The target is a SnoaL-like domain-containing protein from Actinomycetes.

Target sequence: MSLAGARVRAVDDTLMARQTAHAYVDLLERRDWSGLAALLTDDVVYEMPQTRERIRGKDAFLRFNTEYPGDWHLRPRRVIADGRLAALVLDVRVGVEQQDACVWLEMSEHGLISKIIDYWPEPYDPPQGREHLVERW

Starting minibinder: NKEKFKRVQEQARELFEAALSELREQYLNDPDFTEEEYRELVEEAISILYEIRATIGELEAAGGTDEQLAAVLEQLREALAAVAGKR

Here is the predicted structure of the unmutated complex.
């Protein structure tokens, strides 16, 4: 592959990763498990570093999502991609509660998601004593 | 039964990758083919792939027939060929 060919391939990878990231969020929100399965490698790995939990394999990941409790909803706030890596910031709603998630997606050379790292922190109250330094919303 | 829908999704991906490879070659070999035009065509091809993936998923949920799946793959092939034909 020429240097020009390699540069074009990196552009293609970036465009694919960006659209795959949007599809990932949309298919989750719609509970379209068949569509979600089509985005994943068979050996996809899903990690939740905050709880130190890992899921290996497409079927296990899909089952985790189908059994996940609560009235959760996702919308993309920011999606960036560079080559086969995408990073997402998600607006999350669980019932009436607003939350945030940060997700990293890694793509295979075929544009399928091969790894997911999901940071889904619970909100917490800001500490006392720094009100003069910040705006709070 | 779920294996046939998985295989159809793999076939759709293979068709897409072949079309994308062809678009890449057209771009690299044609000095009048601009990067902006190339990006637009690649984005269109990706959009088509995701529409087809969604259709296959809907057919899986509804118990779609082999004839319906073959028609979806032919639709994909035709749509991708149209993208390449814009150049």
């Amino acid at each position: 592959m020429s240097l020009a060919g390699a540069r074009v391939r990196a552009v293609d990878d970036t465009l694919m990763a960006r659209q795959t990231a949007h599809a990932y969020v949309d298919l989750l929100e719609r509970r379209d498990w068949s569509g979600l399965a089509a985005l994943l490698t068979d050996d996809v790995v899903y990690e939740m570093p905050q709880t130190r939990e890992r899921i290996r394999g497409k079927d296990a990941f899909l089952r985790f999502n189908t059994e996940y409790p609560g009235d959760w909803h996702l919308r993309p706030r920011r999606v960036i991609a560079d080559g086969r890596l995408a990073a997402l910031v998600l607006d999350v709603r669980v019932g009436v509660e607003q939350q945030d998630a940060c997700v990293w997606l890694e793509m295979s050379e075929h544009g399928l998601i091969s790894k997911i790292i999901d940071y889904w922190p619970e909100p917490y109250d800001p500490p006392q004593g720094r009100e003069h330094l910040v705006e709070r919303w | 039964n779920k294996e046939k829908f998985k295989r159809v999704q793999e076939q759709a991906r293979e068709l897409f990758e072949a079309a994308l490879s062809e678009l890449r070659e057209q771009y690299l070999n044609d000095p009048d083919f601009t990067e902006e035009e190339y990006r637009e065509l690649v984005e269109e091809a990706i959009s088509i792939l995701y529409e087809i993936r969604a259709t296959i998923g809907e057919l899986e949920a509804a118990g779609g027939t082999d004839e319906q799946l073959a028609a979806v793959l032919e639709q994909l092939r035709e749509a991708l060929a149209a993208v390449a034909g814009k150049r």

All the structures and binding outcomes here were computed, and none was measured.

## Round 1: I46V

I46V, in the binder's second helix, gave a far poorer predicted binder. Ile46 had rested against the target's Leu15, Met16 and Gln19, whereas the valine variant could not be placed reliably. Valine is just one carbon smaller, which suggests that this patch needs isoleucine's reach.

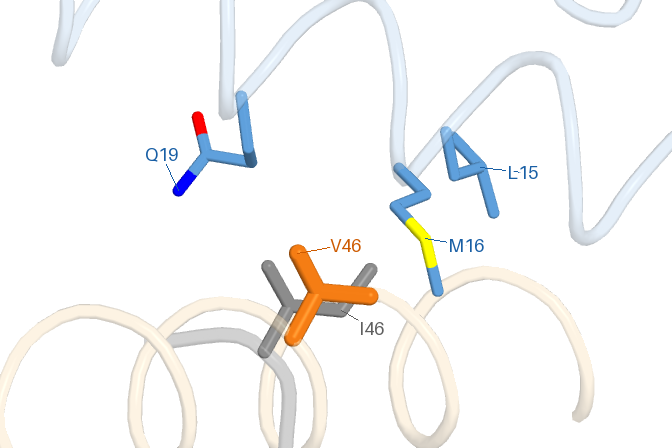
I46V beside target Leu15, Met16 and Gln19, with the old side chain gray, the new one orange and target residues blue. The close-ups each come from a single predicted structure, whose polar contacts are dashed; the text follows the consensus of the predictions, so the two can differ.

## Round 2: Y50W

Y50W, one turn further along, was computed to be unfavorable. The tyrosine had touched target Met16, Thr20, Ala23 and Leu39 and hydrogen-bonded to Thr20. Tryptophan lost that bond and exchanged Met16 for Gln19, perhaps because its larger ring fitted the site less well.

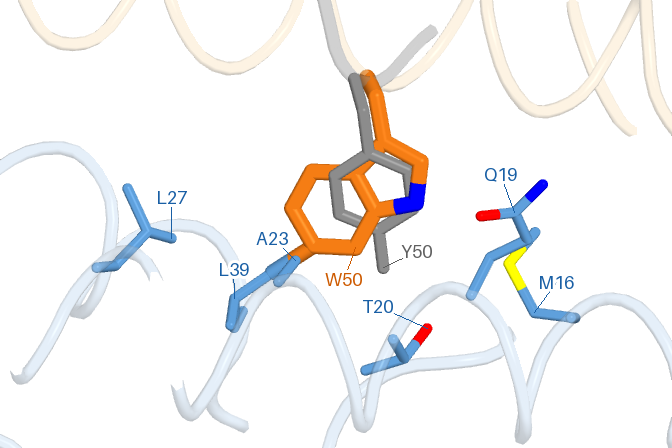
Y50W among target Met16, Gln19, Thr20, Ala23 and Leu39.

## Round 3: L20Y

With L20Y in the first helix, the design became a much poorer predicted binder. Leucine had sat against target Asp12, and tyrosine left no dependable binding geometry. There may be too little room here for an aromatic ring.

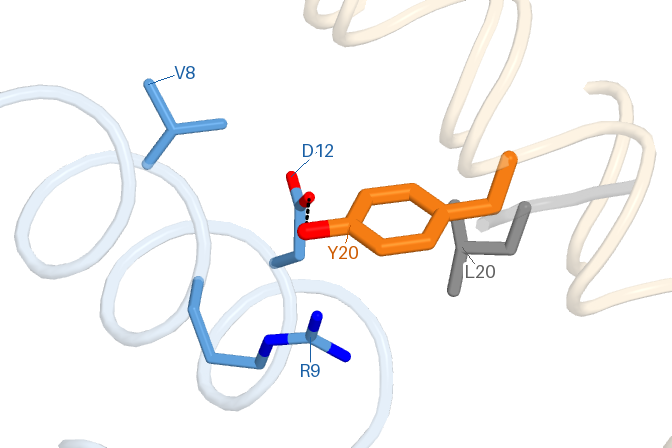
L20Y near target Val8, Arg9 and Asp12.

## Round 4: K6R

K6R, early in the first helix, left predicted binding about level, so the incumbent stayed. Arginine preserved lysine's salt bridge to target Asp42, though it also lay near the target's positive Lys58. Either basic side chain seemed to serve.

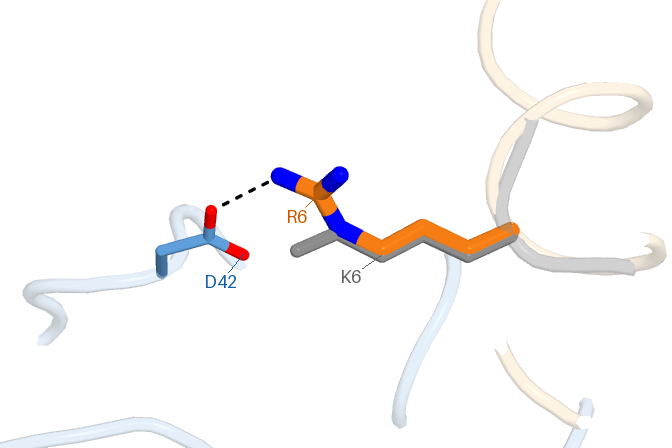
K6R opposite target Asp42.

## Round 5: R24M

The first-helix edit R24M was computed to be strongly unfavorable. Arginine had leaned on target Val8 and formed a salt bridge with Asp12, despite the target's nearby Arg9. Methionine yielded no trustworthy complex, plausibly because it offers a long chain without the charge.

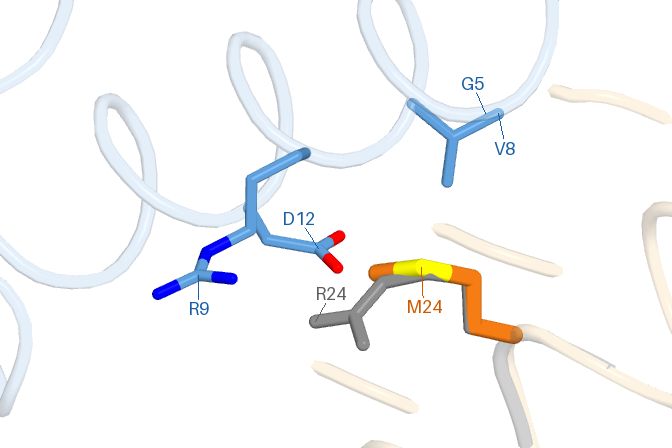
R24M laid onto the incumbent's pose, with target Val8, Arg9 and Asp12.

## Round 6: V42R

A far poorer predicted binder came from V42R in the second helix. Valine had made a hydrophobic contact with target Leu15, while the arginine variant had no reliable placement. A long, charged side chain probably suits that nonpolar spot badly.

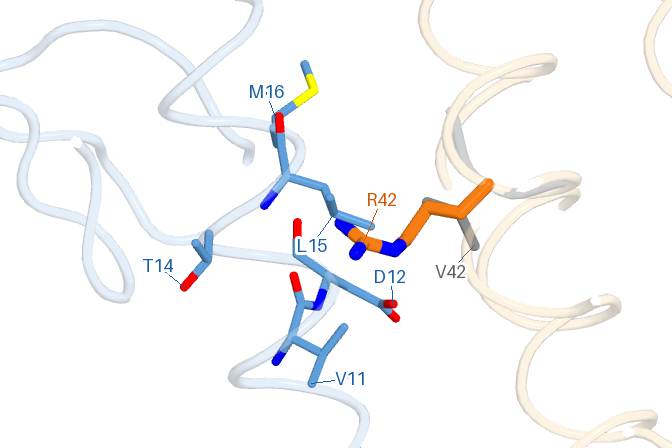
V42R laid onto the incumbent's pose, with target Val11, Asp12 and Leu15.

## Round 7: R13D, E17K, Y27F

Together, the first-helix edits R13D, E17K and Y27F were computed to be highly unfavorable. Binder Asp13 only grazed target His110 and Leu112, where arginine had packed, and binder Lys17 lost glutamate's hydrogen bond to His110. Binder Phe27 still met target Val8. The loosening around His110 is a likely cause, but no edit was tested alone.

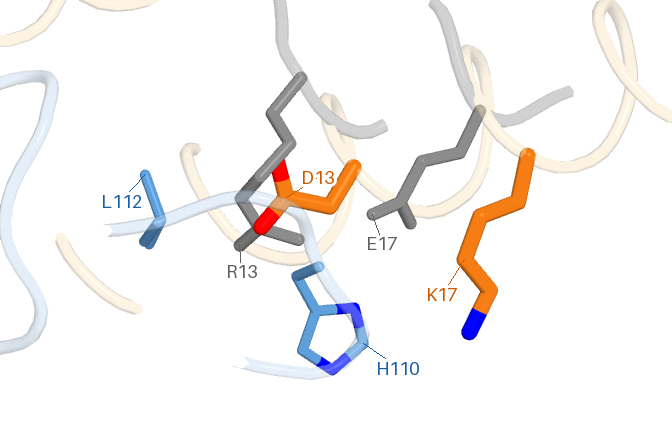
R13D and E17K beside target His110 and Leu112.

## Round 8: L49F, R53L, E60Q

Combining L49F, R53L and E60Q in the second helix made a much poorer predicted binder. Binder position 49 hardly reached target Met16 either way, Leu53 settled against target Ala38, and Gln60 retained the hydrogen bond to target Ser34. The first helix gained some contacts and lost others. These changes do not explain so large a drop.

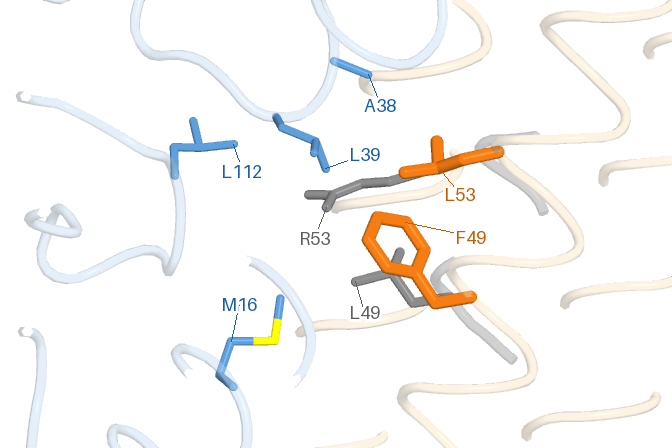
R53L and L49F with target Met16, Ala38, Leu39 and Leu112.

## Round 9: A54I

A54I, in the second helix, gave a better predicted binder and became the incumbent. Alanine had made no consistent contact, but isoleucine reached target Leu27 and Gly35, probably extending the hydrophobic interface. The backbones of binder Glu43 and Ser47 also gained hydrogen bonds to target Gln19, although some first-helix packing was lost.

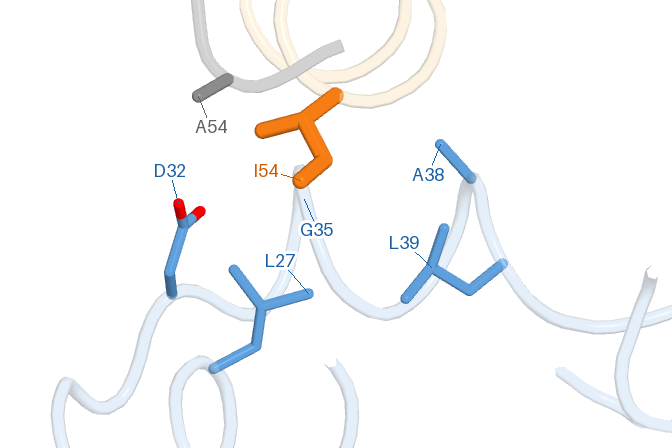
A54I near target Leu27, Gly35, Ala38 and Leu39.

## Round 10: R24K, V42L, Y50K

On the Ile54 design, R24K, V42L and Y50K were jointly computed to be unfavorable. Binder Lys24 kept the salt bridge to target Asp12 but stopped packing against Arg9. Binder Leu42 added target Val11 and Asp12 to its Leu15 contact. Binder Lys50 merely brushed target Thr20, giving up tyrosine's packing and hydrogen bonds. That loss may have mattered, though the edits cannot be separated.

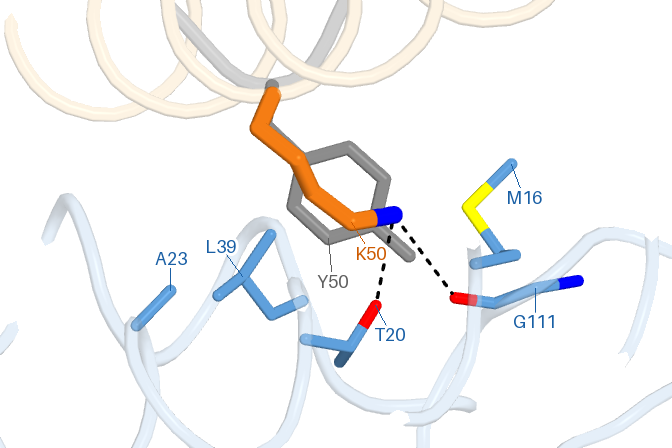
Y50K among target Met16, Thr20, Leu39 and Gly111.

## Round 11: R53E

Reversing a second-helix charge with R53E produced a far poorer predicted binder. In the incumbent, Arg53 had hydrogen-bonded to the backbone of target His110 and lain against Leu112. Glutamate scarcely touched the target, presumably because it is shorter and cannot donate a hydrogen bond to a backbone carbonyl.

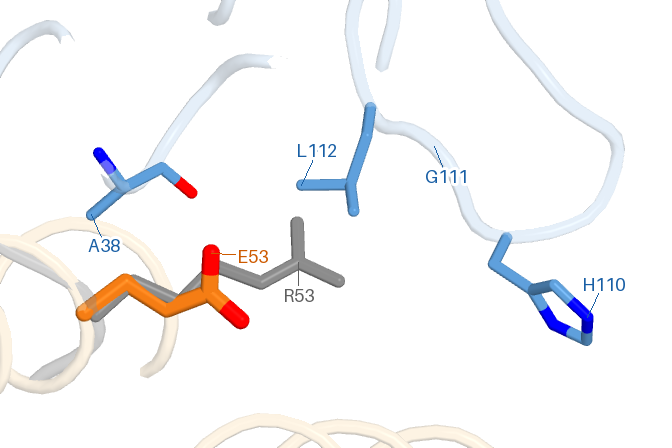
R53E with target Ala38, His110, Gly111 and Leu112.

## Round 12: R13W

R13W, in the first helix, was computed to be favorable and joined A54I in the incumbent. Arginine had packed only against target His110. Tryptophan kept that contact, added a hydrogen bond to it and reached target Met16. The indole's broad surface may have bridged the target's loop and helix more effectively.

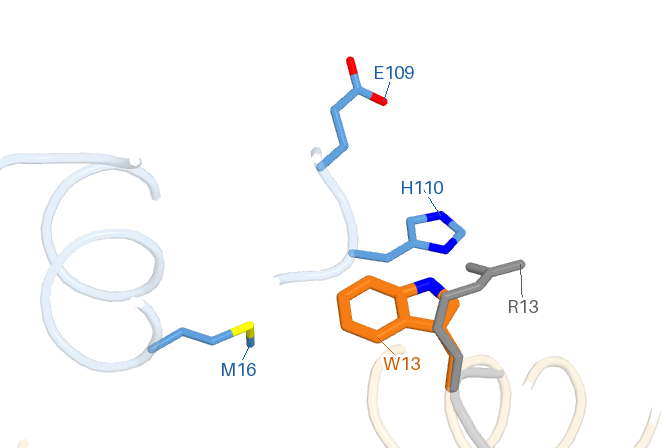
R13W beside target Met16, Glu109 and His110.

## Round 13: Q9M, E35R, V42L

The variant carrying Q9M, E35R and V42L was a poorer predicted binder. In the first helix, Met9 gained contact with target Ala38. In the second, Arg35 forfeited glutamate's salt bridge to target Arg7, while Leu42 stayed on target Leu15. Binder Leu20 and Tyr38 also lost their hold on target Asp12, so several losses could have contributed.

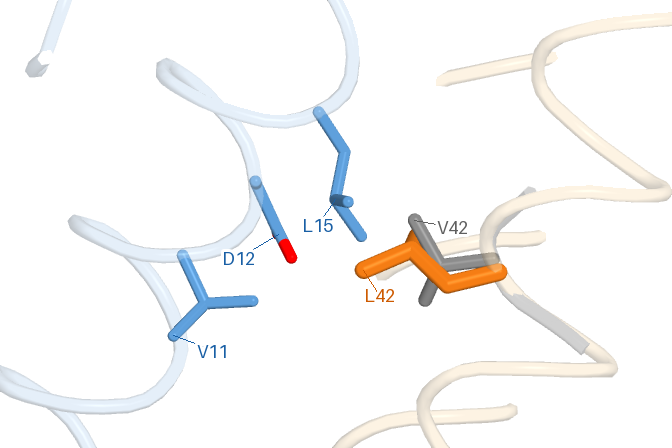
V42L near target Val11, Asp12 and Leu15.

## Round 14: I46K

I46K was computed to be very unfavorable. Isoleucine's packing against target Leu15, Met16 and Gln19 gave way to a complex that could not be modelled with confidence. Burying a charge here is probably costly, and alongside round 1 this suggests that both size and hydrophobicity matter.

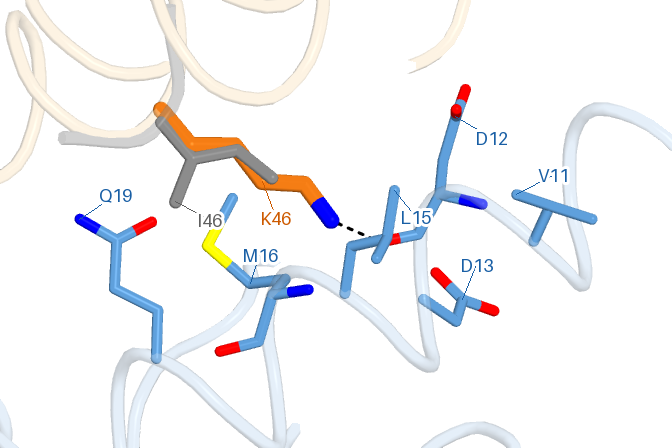
I46K with target Asp12, Leu15, Met16 and Gln19.

## Round 15: R53L, G57A, E58A

A poorer predicted binder resulted from R53L, G57A and E58A in the second helix. Leucine lost arginine's contacts with target His110 and Leu112, and binder Trp13 lost its hydrogen bond to His110. Binder Ala57 met target Ser34, and E58A removed a negative charge near target Asp32, but apparently neither compensated.

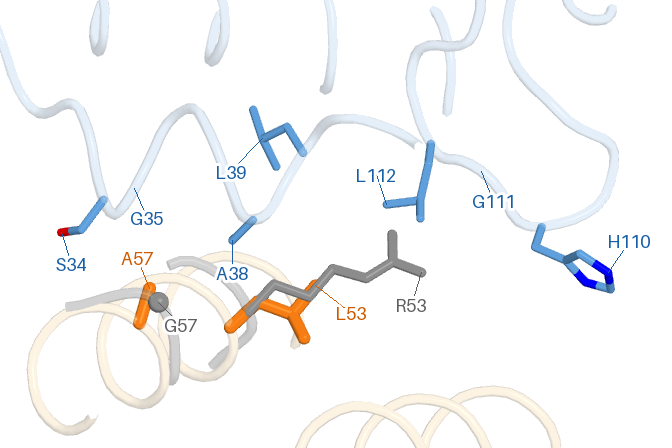
R53L and G57A with target Ser34, Ala38, His110 and Leu112.

## Round 16: I46Y, I54S, G57Y

As a set, I46Y, I54S and G57Y were computed to be strongly unfavorable. Binder Tyr46 lost target Leu15, Ser54 gave up the packing on target Leu27 and Gly35, and Tyr57 lay against target Ser34 and Ala37. The binder shifted on the target, possibly because the bulk along its second helix had been redistributed.

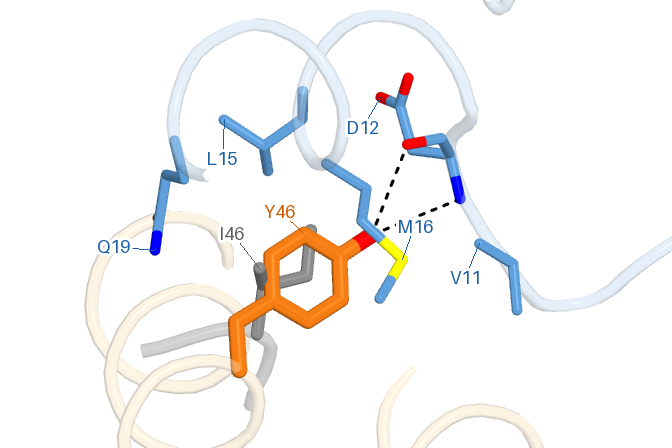
I46Y beside target Leu15, Met16 and Gln19.

## Round 17: F16Y, Y50L, E58A

F16Y, Y50L and E58A together made a better predicted binder, and all were kept. In the first helix, Tyr16 maintained the contact with target Met16. In the second, Leu50 traded tyrosine's packing and hydrogen bonds for contact with target Gln19, and Ala58 removed the like charge near target Asp32. Binder Arg53 gained packing on target Leu39 and a hydrogen bond to the Gly111 backbone, although binder Trp13 and Leu20 lost contacts. Less repulsion or more room for Arg53 might explain the gain, but no single edit can be credited.

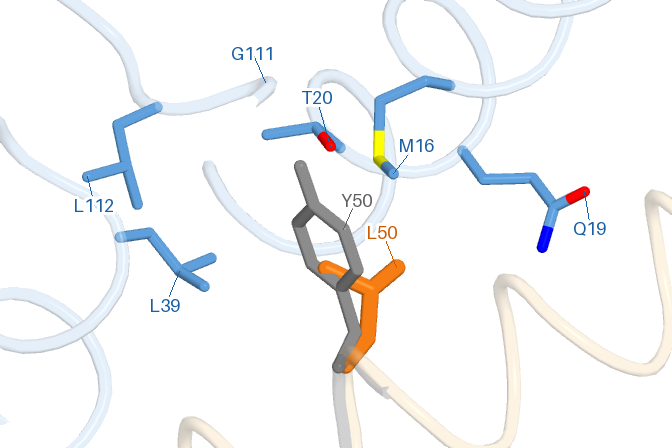
Y50L among target Met16, Gln19, Thr20 and Leu39.

## The overall best

The best design carried R13W, F16Y, Y50L, A54I and E58A, and was a far better predicted binder than the start, with a confidently modelled interface.

Final sequence: NKEKFKRVQEQAWELYEAALSELREQYLNDPDFTEEEYRELVEEAISILLEIRITIGALEAAGGTDEQLAAVLEQLREALAAVAGKR

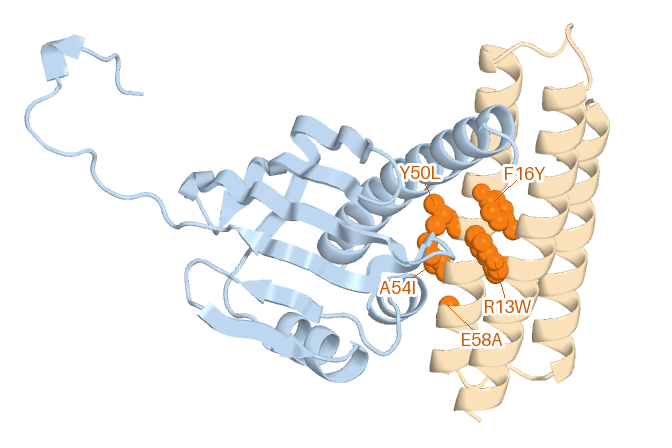
The final complex, with the target pale blue, the binder pale orange and side chains that differ from the start as orange spheres.

## What this target wants

The predictions favored a closely fitted aliphatic face on the binder's second helix: Val42 on target Leu15, Ile46 on target Leu15, Met16 and Gln19, and Ile54 on target Leu27 and Gly35. Leucine served at binder position 50, at least alongside F16Y and E58A, so tyrosine's hydrogen bonds there were not essential.

Around that face, they favored binder Arg24 paired with target Asp12, binder Arg53 bonding to the backbone of target His110 and Gly111, and binder Trp13 against His110. The best design also retained an aromatic ring at position 16 on target Met16, and a hydrogen bond from its Tyr38 to target Asp12.

The predictions argued against shrinking or charging binder position 46, placing arginine at 42, enlarging 20 to tyrosine or 50 to tryptophan, and removing the positive side chain at 24 or 53.